# Fitting a minibinder to the strand edge and helix of a UPF0102 protein

The target was B5G27_14420, a UPF0102 family protein from Bacillota. Its binding site comprised a tyrosine-rich helix and a neighboring strand near the C-terminus, with loops at either end.

Target sequence: MAERRGSRFQEQQRKSTRQTGTDYERAAGYYLEQLGYEILEYNYRCRAGEIDLIAKDGEYLVFCEVKYRSDGRKGSPLEAVGAGKQRTIFRCAMFYLAEHHIDDVPCRFDVVGIEGAEVVHIKNAFAG

The 63-residue starting binder: EPTIRIRQLDKNGIPLFPEELTEEQIEAIIDALEKEGSSSKVERAKEFFKYLRMFLRQYEASQ

Co-folded model of the target and the binder:
């Protein structure tokens, strides 16, 4: 029904032509689905910040950062996630677990990087 | 021949089956998936390869 609603709602959903970050996060999600992951949520927000993508990989709950650089110039956005960002993601993951009443589930932090003509997935890229 | 590379690494840096595709190969995969019908799994796979095609085209345009 959402796609059949008025053009305003449809056009907001189709900001893909101007939403480069959303395109990369979607591509990361579809990539993970090809590996058998179940995507639970895109762009989870809490008071501490945001998590780009939350998924399940078997028994693991996976919190994923999507990094990208559309022009592929110099410097890779696939370099390590900085300590401050890791702390933010960890805090947001704790909010997610509390909000959904999740206990005793193994968790993992992944990075999917997209730069130029390359997609790189780093499993367990950092510890919470 | 421009390609898009897909690499999966674990925390030890050991790559898991890197894949490299030309635009022609991506198109062939999309065409094959379209012949398989419209299951949710098939649609998600098509979307993935359409994004890969878009990224490769954008990269080529920026060279």
């Amino acid at each position: 029904m959402a796609e059949r609603r008025g053009s305003r709602f449809q056009e907001q959903q189709r900001k893909s032509t101007r939403q480069t970050g959303t395109d990369y996060e979607r591509a990361a999600g579809y990539y993970l689905e090809q590996l058998g992951y179940e995507i639970l949520e895109y762009n989870y927000r809490c008071r501490a910040g945001e998590i780009d993508l939350i998924a399940k990989d078997g028994e693991y709950l996976v919190f994923c950062e999507v990094k990208y650089r559309s022009d592929g110039r110099k410097g890779s956005p696939l370099e390590a996630v900085g300590a401050g960002k890791q702390r933010t993601i960890f805090r947001c993951a704790m909010f997610y677990l509390a909000e959904h009443h999740i206990d005793d589930v193994p968790c993992r932090f992944d990075v999917v990087g997209i730069e130029g003509a390359e997609v790189v997935h780093i499993k367990n890229a950092f510890a919470g | 021949e421009p390609t898009i590379r897909i690499r999966q690494l674990d925390k030890n840096g050991i790559p898991l089956f890197p894949e490299e595709l030309t635009e022609e190969q991506i198109e062939a995969i999309i065409d094959a998936l379209e012949k398989e019908g419209s299951s949710s799994k098939v649609e998600r796979a098509k979307e993935f390869f359409k994004y890969l095609r878009m990224f490769l085209r954008q990269y080529e345009a920026s060279q």

The binder laid its first strand along the target's strand and its second helix against the target's helix. All structures and binding effects here were computed, not measured. Each variant was made from the parent sequence, the best design up to that point, and its mutations were kept only if predicted binding improved.

## The helix face and the paired strands

The first variant combined Lys11Leu and Tyr51Trp. Binder Lys11, in a loop, had touched target Asn124, while Tyr51, on the helix, lay against target Asp23, Arg26, Ala27 and Tyr30. The pair was predicted to leave the binder far less able to bind. No reliable binding arrangement emerged. Tryptophan may have been too bulky, though either mutation could have been responsible.

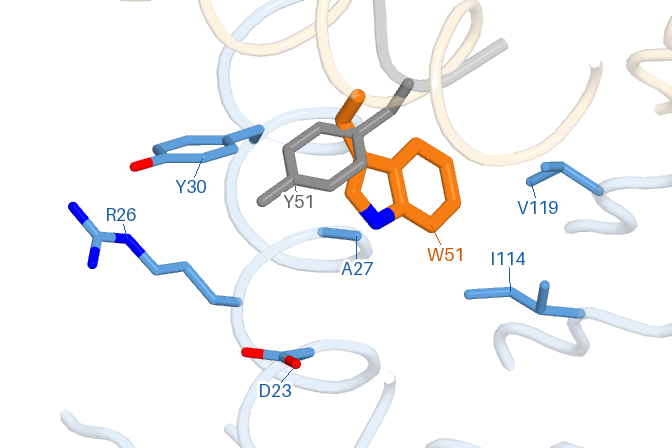
Tyr51Trp near target Asp23, Arg26, Ala27 and Tyr30, with the old side chain gray, the new one orange and target residues blue. The close-ups each come from a single predicted structure, whose polar contacts are dashed; the discussion ignores those that don't recur across predictions.

Gln8Tyr and Leu9Lys changed the strand, where Gln8 had hydrogen-bonded to target His121 and Leu9 rested on target Val120 and Ile122. Computationally, this variant bound comparably to the parent sequence. Both new side chains kept their neighbors, although the Gln8 hydrogen bond and a backbone bond to target Lys123 disappeared. Lysine's long hydrocarbon stem probably stood in for leucine.

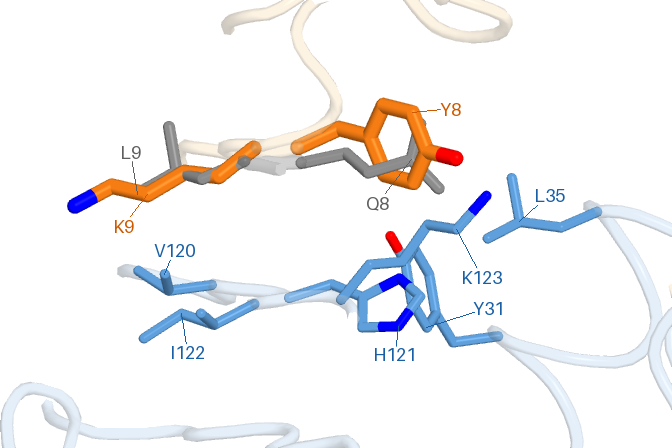
Gln8Tyr and Leu9Lys beside target Val120, His121, Ile122 and Lys123.

Glu47Asp and Tyr51Ile shortened two helix residues that both touched target Tyr30. The predicted takeaway: binding deteriorated. Asp47 still reached that ring, but Ile51 lost target Asp23 and Arg26, suggesting that tyrosine's reach along the target helix mattered.

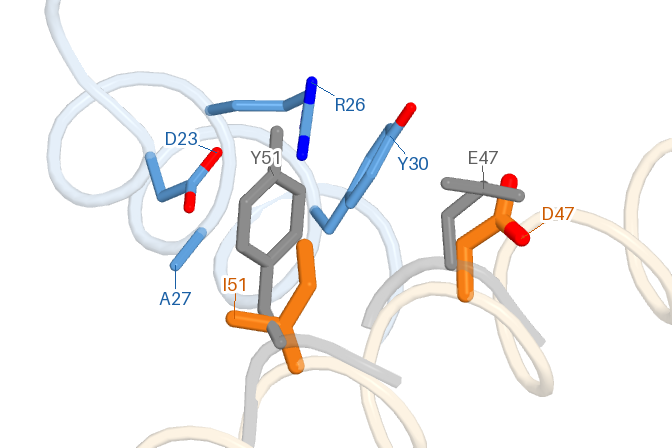
Glu47Asp and Tyr51Ile facing target Asp23, Arg26, Ala27 and Tyr30.

Ile6Met and Gln8Leu replaced strand residues that had met target Tyr31 and Val119, and His121 and Lys123, respectively. In the model, they seemed to hurt binding badly, and the binder's position became uncertain. Methionine is floppier than isoleucine and leucine's side chain cannot hydrogen-bond, so both could have loosened the strand.

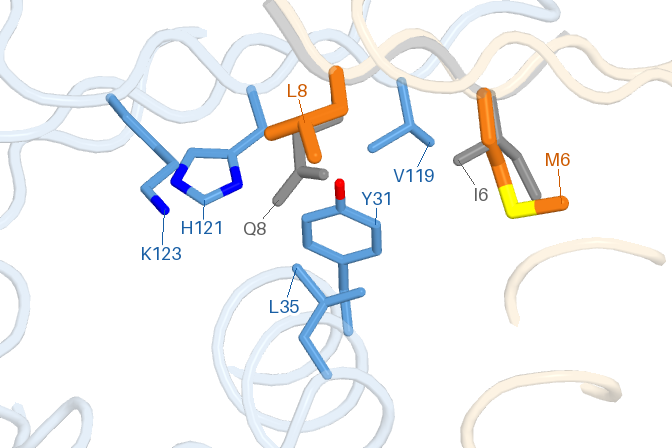
Ile6Met and Gln8Leu near target Tyr31, Val119, His121 and Lys123.

## Along the binder's second helix

Arg44His came with Phe48Leu. Arg44 had formed a salt bridge with target Glu33, and Phe48 sat among target Tyr30, Tyr31 and Gln34. This variant was expected to be much less able to bind. It had no dependable placement, perhaps because it gave up both a charge pair and a ring suited to the two tyrosines.

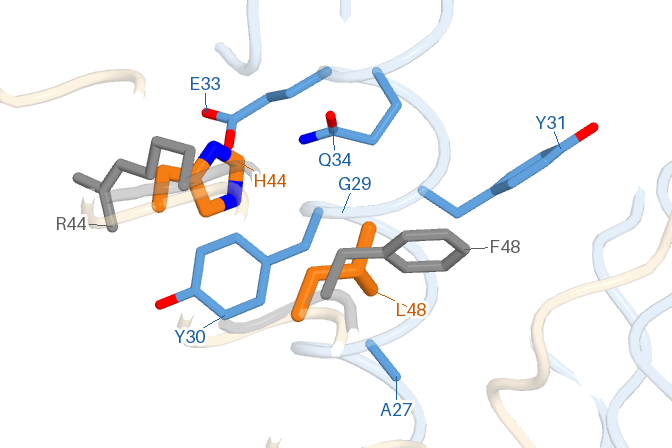
Arg44His and Phe48Leu laid onto the parent's pose, near target Tyr30, Tyr31, Glu33 and Gln34.

Next, Tyr51Trp was paired with Tyr59Ile. Tyr51 had lain along the target helix, and Tyr59 covered target loop residues Gly116 and Ala117. The computed binding compared very unfavorably with the parent's, and the complex was poorly defined. Tryptophan at 51 had now appeared in two large losses, which cast suspicion on it without isolating it.

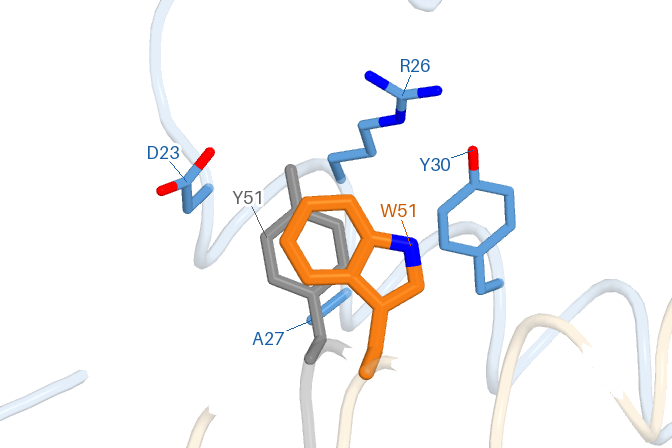
Tyr51Trp against target Asp23, Arg26, Ala27 and Tyr30.

Asp10Ser and Phe55Tyr altered a loop residue that grazed target Lys123 and a ring nestled against target Tyr24, Ala27 and Ile114. The prediction was that binding deteriorated sharply, with no convincing fit. Tyrosine adds only a hydroxyl, but burying one in so nonpolar a patch may have been costly.

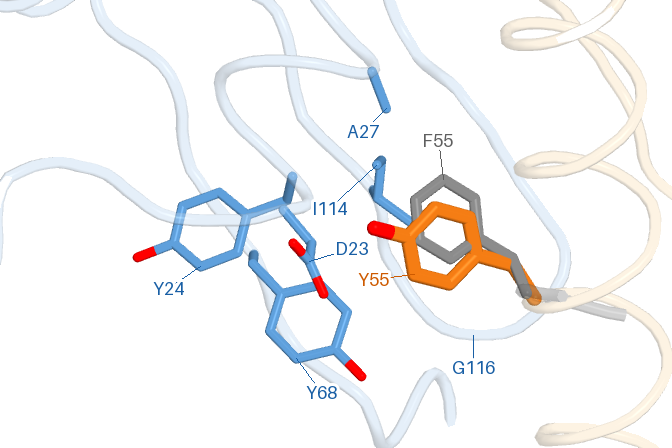
Phe55Tyr among target Tyr24, Ala27, Tyr68 and Ile114.

Arg44Asn and Phe48Val revisited the salt bridge to target Glu33 and the ring beside target Tyr30 and Tyr31. Together they appeared to hurt modelled binding severely. The binder could not be placed reliably, and valine was plausibly too small to fill phenylalanine's space.

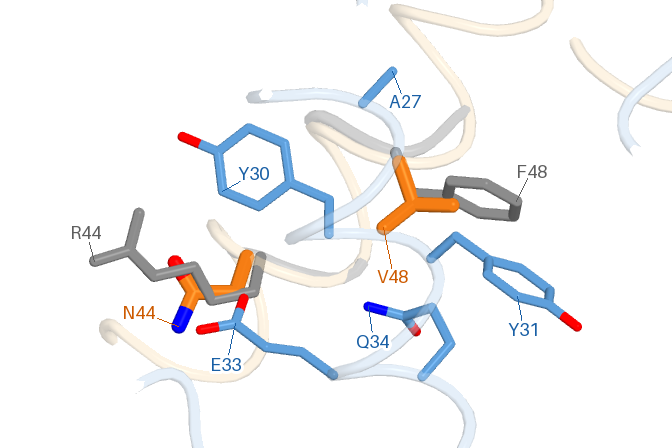
Arg44Asn and Phe48Val overlaid on the parent's pose, with target Tyr30, Tyr31, Glu33 and Gln34.

Met54Glu and Phe55His changed adjacent helix residues. Met54 had no consistent partner, whereas Phe55 occupied the patch around target Ala27 and Ile114. The mutations were predicted to leave a far weaker binder. No trustworthy complex resulted, again consistent with that patch disfavoring polar groups, although Glu54 might also have disturbed the binder itself.

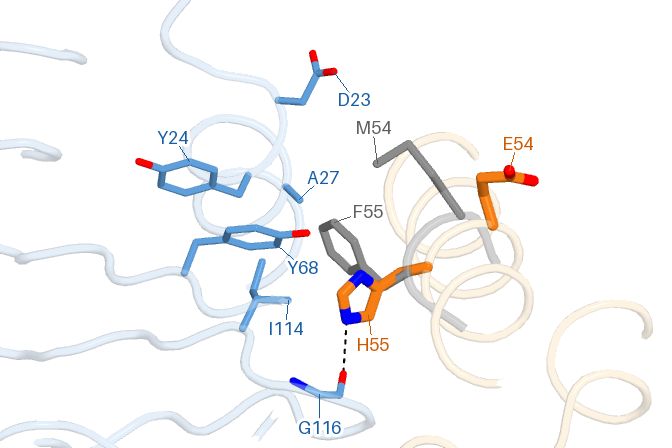
Met54Glu and Phe55His near target Tyr24, Ala27, Tyr68 and Ile114.

## Where the strand and helix meet the target

Ile4Met and Arg44His involved a strand residue touching target Ala117 and the arginine paired with target Glu33. Computationally, this variant bound more favorably, and it became the parent sequence. Met4 reached target Glu118 as well as Ala117, while His44 stayed against target Tyr30 and hydrogen-bonded to Glu33. Either could have supplied the gain. Histidine's acceptance here also pointed to Phe48Leu as the likelier problem in their earlier pairing.

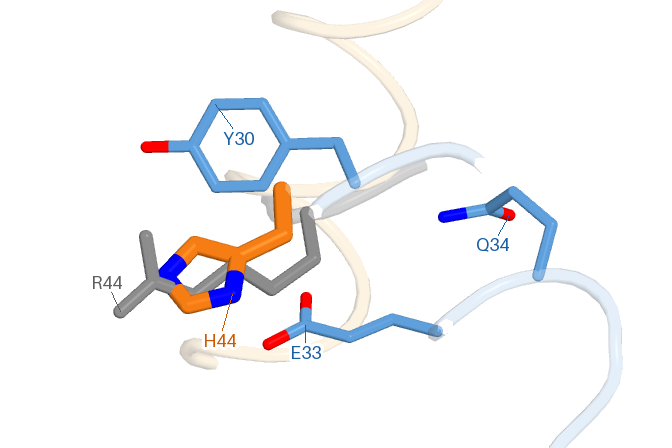
Arg44His beside target Tyr30, Glu33 and Gln34.

Arg7Leu was tried with Tyr59Ile. Arg7 had made a salt bridge to target Glu118 and backbone bonds to target Val119 and His121, while Tyr59 lay over the target's Gly116 loop. The modelled result: binding fell steeply. With no credible arrangement to inspect, the loss of the charge could not be separated from the loss of the ring.

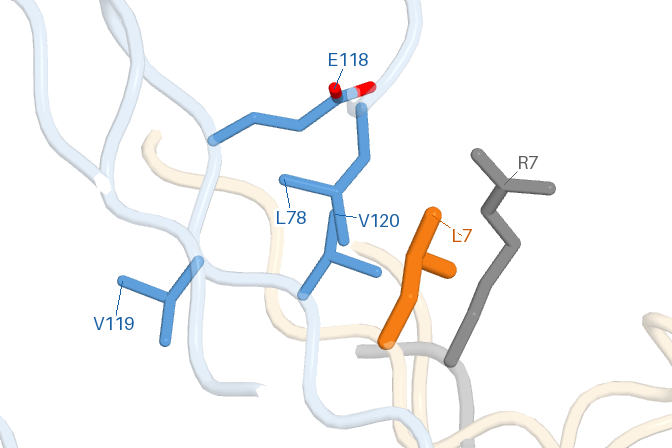
Arg7Leu near target Leu78, Glu118, Val119 and Val120.

Arg5Asp and Tyr51Met changed a strand residue lying against target Glu118 and the tyrosine on the target helix. They seemed to do great harm to predicted binding. Met51 kept tyrosine's partners, but the binder shifted: Asp5 and Met4 lost their hold, and binder Phe17 took over from Ile6 at target Tyr31. Repulsion between Asp5 and target Glu118 was a plausible cause.

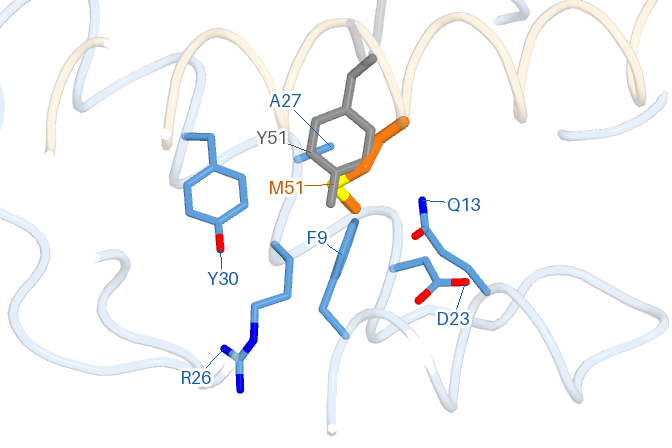
Tyr51Met facing target Asp23, Arg26, Ala27 and Tyr30.

Phe48Leu and Phe55Trp exchanged the rings that touched target Tyr31 and Ile114, respectively. The binder was expected to be far less able to bind, and its location was unresolved. Both sites may have been sized for phenylalanine, with leucine underfilling one and tryptophan crowding the other.

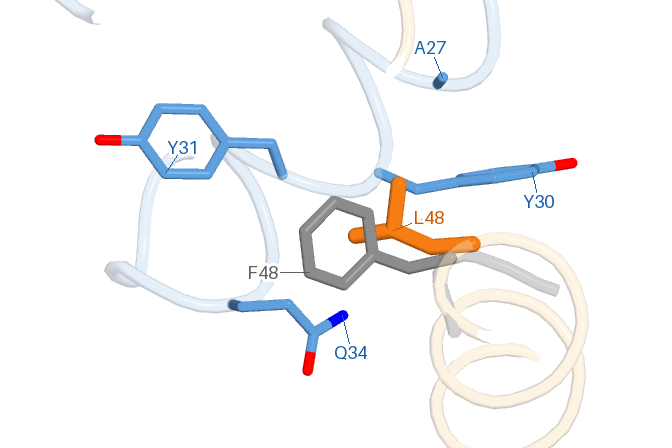
Phe48Leu placed on the parent's pose, among target Ala27, Tyr30, Tyr31 and Gln34.

## The binder's loop and second strand

Lys11Arg was combined with Pro18Lys. In this parent, Lys11 only brushed target residues Ile122 through Ala125, and Pro18, on the second strand, made no lasting contact. The variant's computed binding was far more favorable, so it became the parent sequence.

Arg11 hydrogen-bonded to the backbone of target Asn124 and lay against Asn124, Ala125 and Phe126, while binder Leu16 gained contact with target Lys123. Arginine's flat tip, rich in hydrogen-bond donors, probably suited this loop. Lys18 remained without a regular partner, but it could have helped by reshaping the strand.

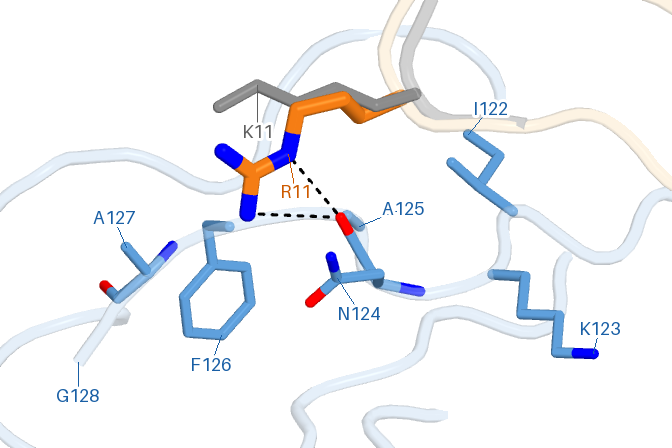
Lys11Arg alongside target Lys123, Asn124, Ala125 and Phe126.

## Around the rim of the interface

Thr3Val and Glu47Trp changed a loop residue skimming target Ala117 and a helix residue touching target Tyr30. The predicted takeaway: binding held steady. Both kept the same contacts, so the large indole apparently found little more to grip.

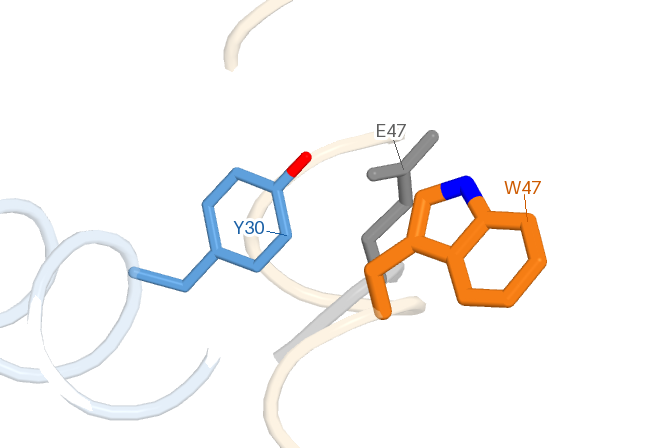
Glu47Trp next to target Tyr30.

Arg5Lys and His44Val replaced the partners of two target glutamates: Arg5 now formed a salt bridge with Glu118, and His44 hydrogen-bonded to Glu33. The pair looked binding-neutral in the model. Both polar links vanished, as did binder Ile6's contact with target Tyr31. However, Lys5 kept its backbone bonds and Val44 also reached target Gln34, which may have compensated.

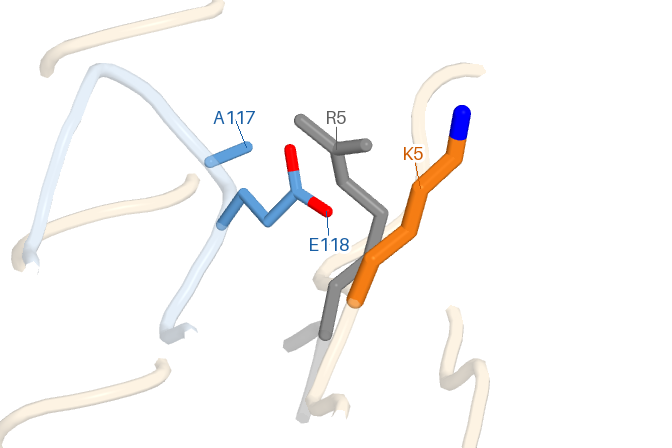
Arg5Lys by target Ala117 and Glu118.

His44Met and Leu56Trp altered the histidine bonded to target Glu33 and a helix residue that scarcely reached target Ala117. They were predicted to leave the binder much less able to bind. Met44 lost the hydrogen bond, but so had valine, and Trp56 made only glancing contact. The contacts did not explain the drop, though tryptophan might have strained the binder's own packing.

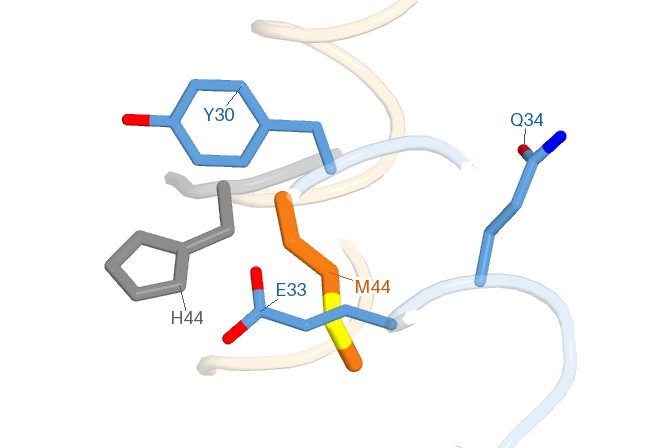
His44Met near target Tyr30, Glu33 and Gln34.

Arg5Lys and Arg7Ile replaced both arginines that formed salt bridges with target Glu118. Computationally, the variant bound about as well as the parent sequence. Both bridges disappeared and binder Arg11 lost target Phe126, yet the backbone bonds at positions 5 and 7 survived. Strand pairing seemed to matter more than these salt bridges, making Tyr59Ile a stronger suspect in the Arg7Leu variant.

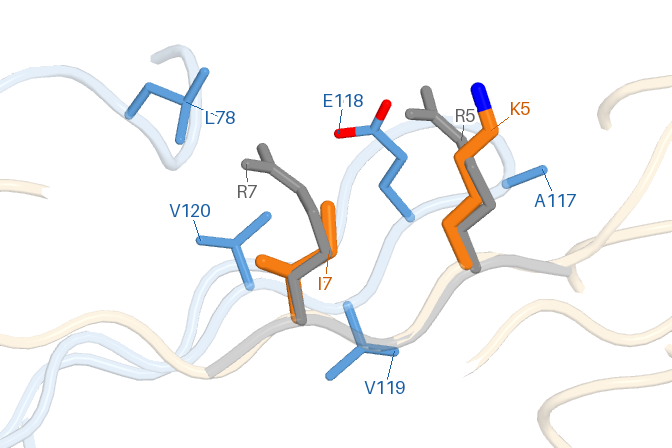
Arg5Lys and Arg7Ile along target Ala117, Glu118, Val119 and Val120.

## What this target wants from a binder

The best design carried Ile4Met, Lys11Arg, Pro18Lys and Arg44His, and was predicted to bind far better than the starting binder.

Its sequence: EPTMRIRQLDRNGIPLFKEELTEEQIEAIIDALEKEGSSSKVEHAKEFFKYLRMFLRQYEASQ

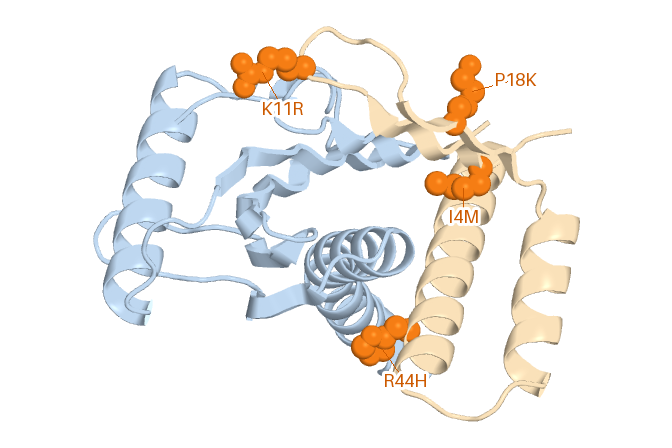
The whole final complex, with the target pale blue, the binder pale orange and the side chains that differ from the start as orange spheres.

The predictions favored a binder strand paired to the target through the backbones of positions 5, 7 and 9, with Ile6 against target Tyr31 and Val119. Some side-chain changes were tolerated at 5, 7, 8 and 9, but an acid at 5, beside target Glu118, looked worth avoiding.

On the helix, they favored keeping the aromatic row of Phe48, Tyr51, Phe55 and Tyr59. Every variant that altered one fared worse, whether the replacement was smaller, larger or more polar, although none was tested alone. Positions 44 and 47 were more forgiving, while tryptophan at 56 was suspect.

The predicted gains came in pairs around this core: a long, nonpolar Met4 with a hydrogen-bonding His44, and, more strongly, Arg11 with Lys18, which extended the binder's grip onto the target's C-terminal loop.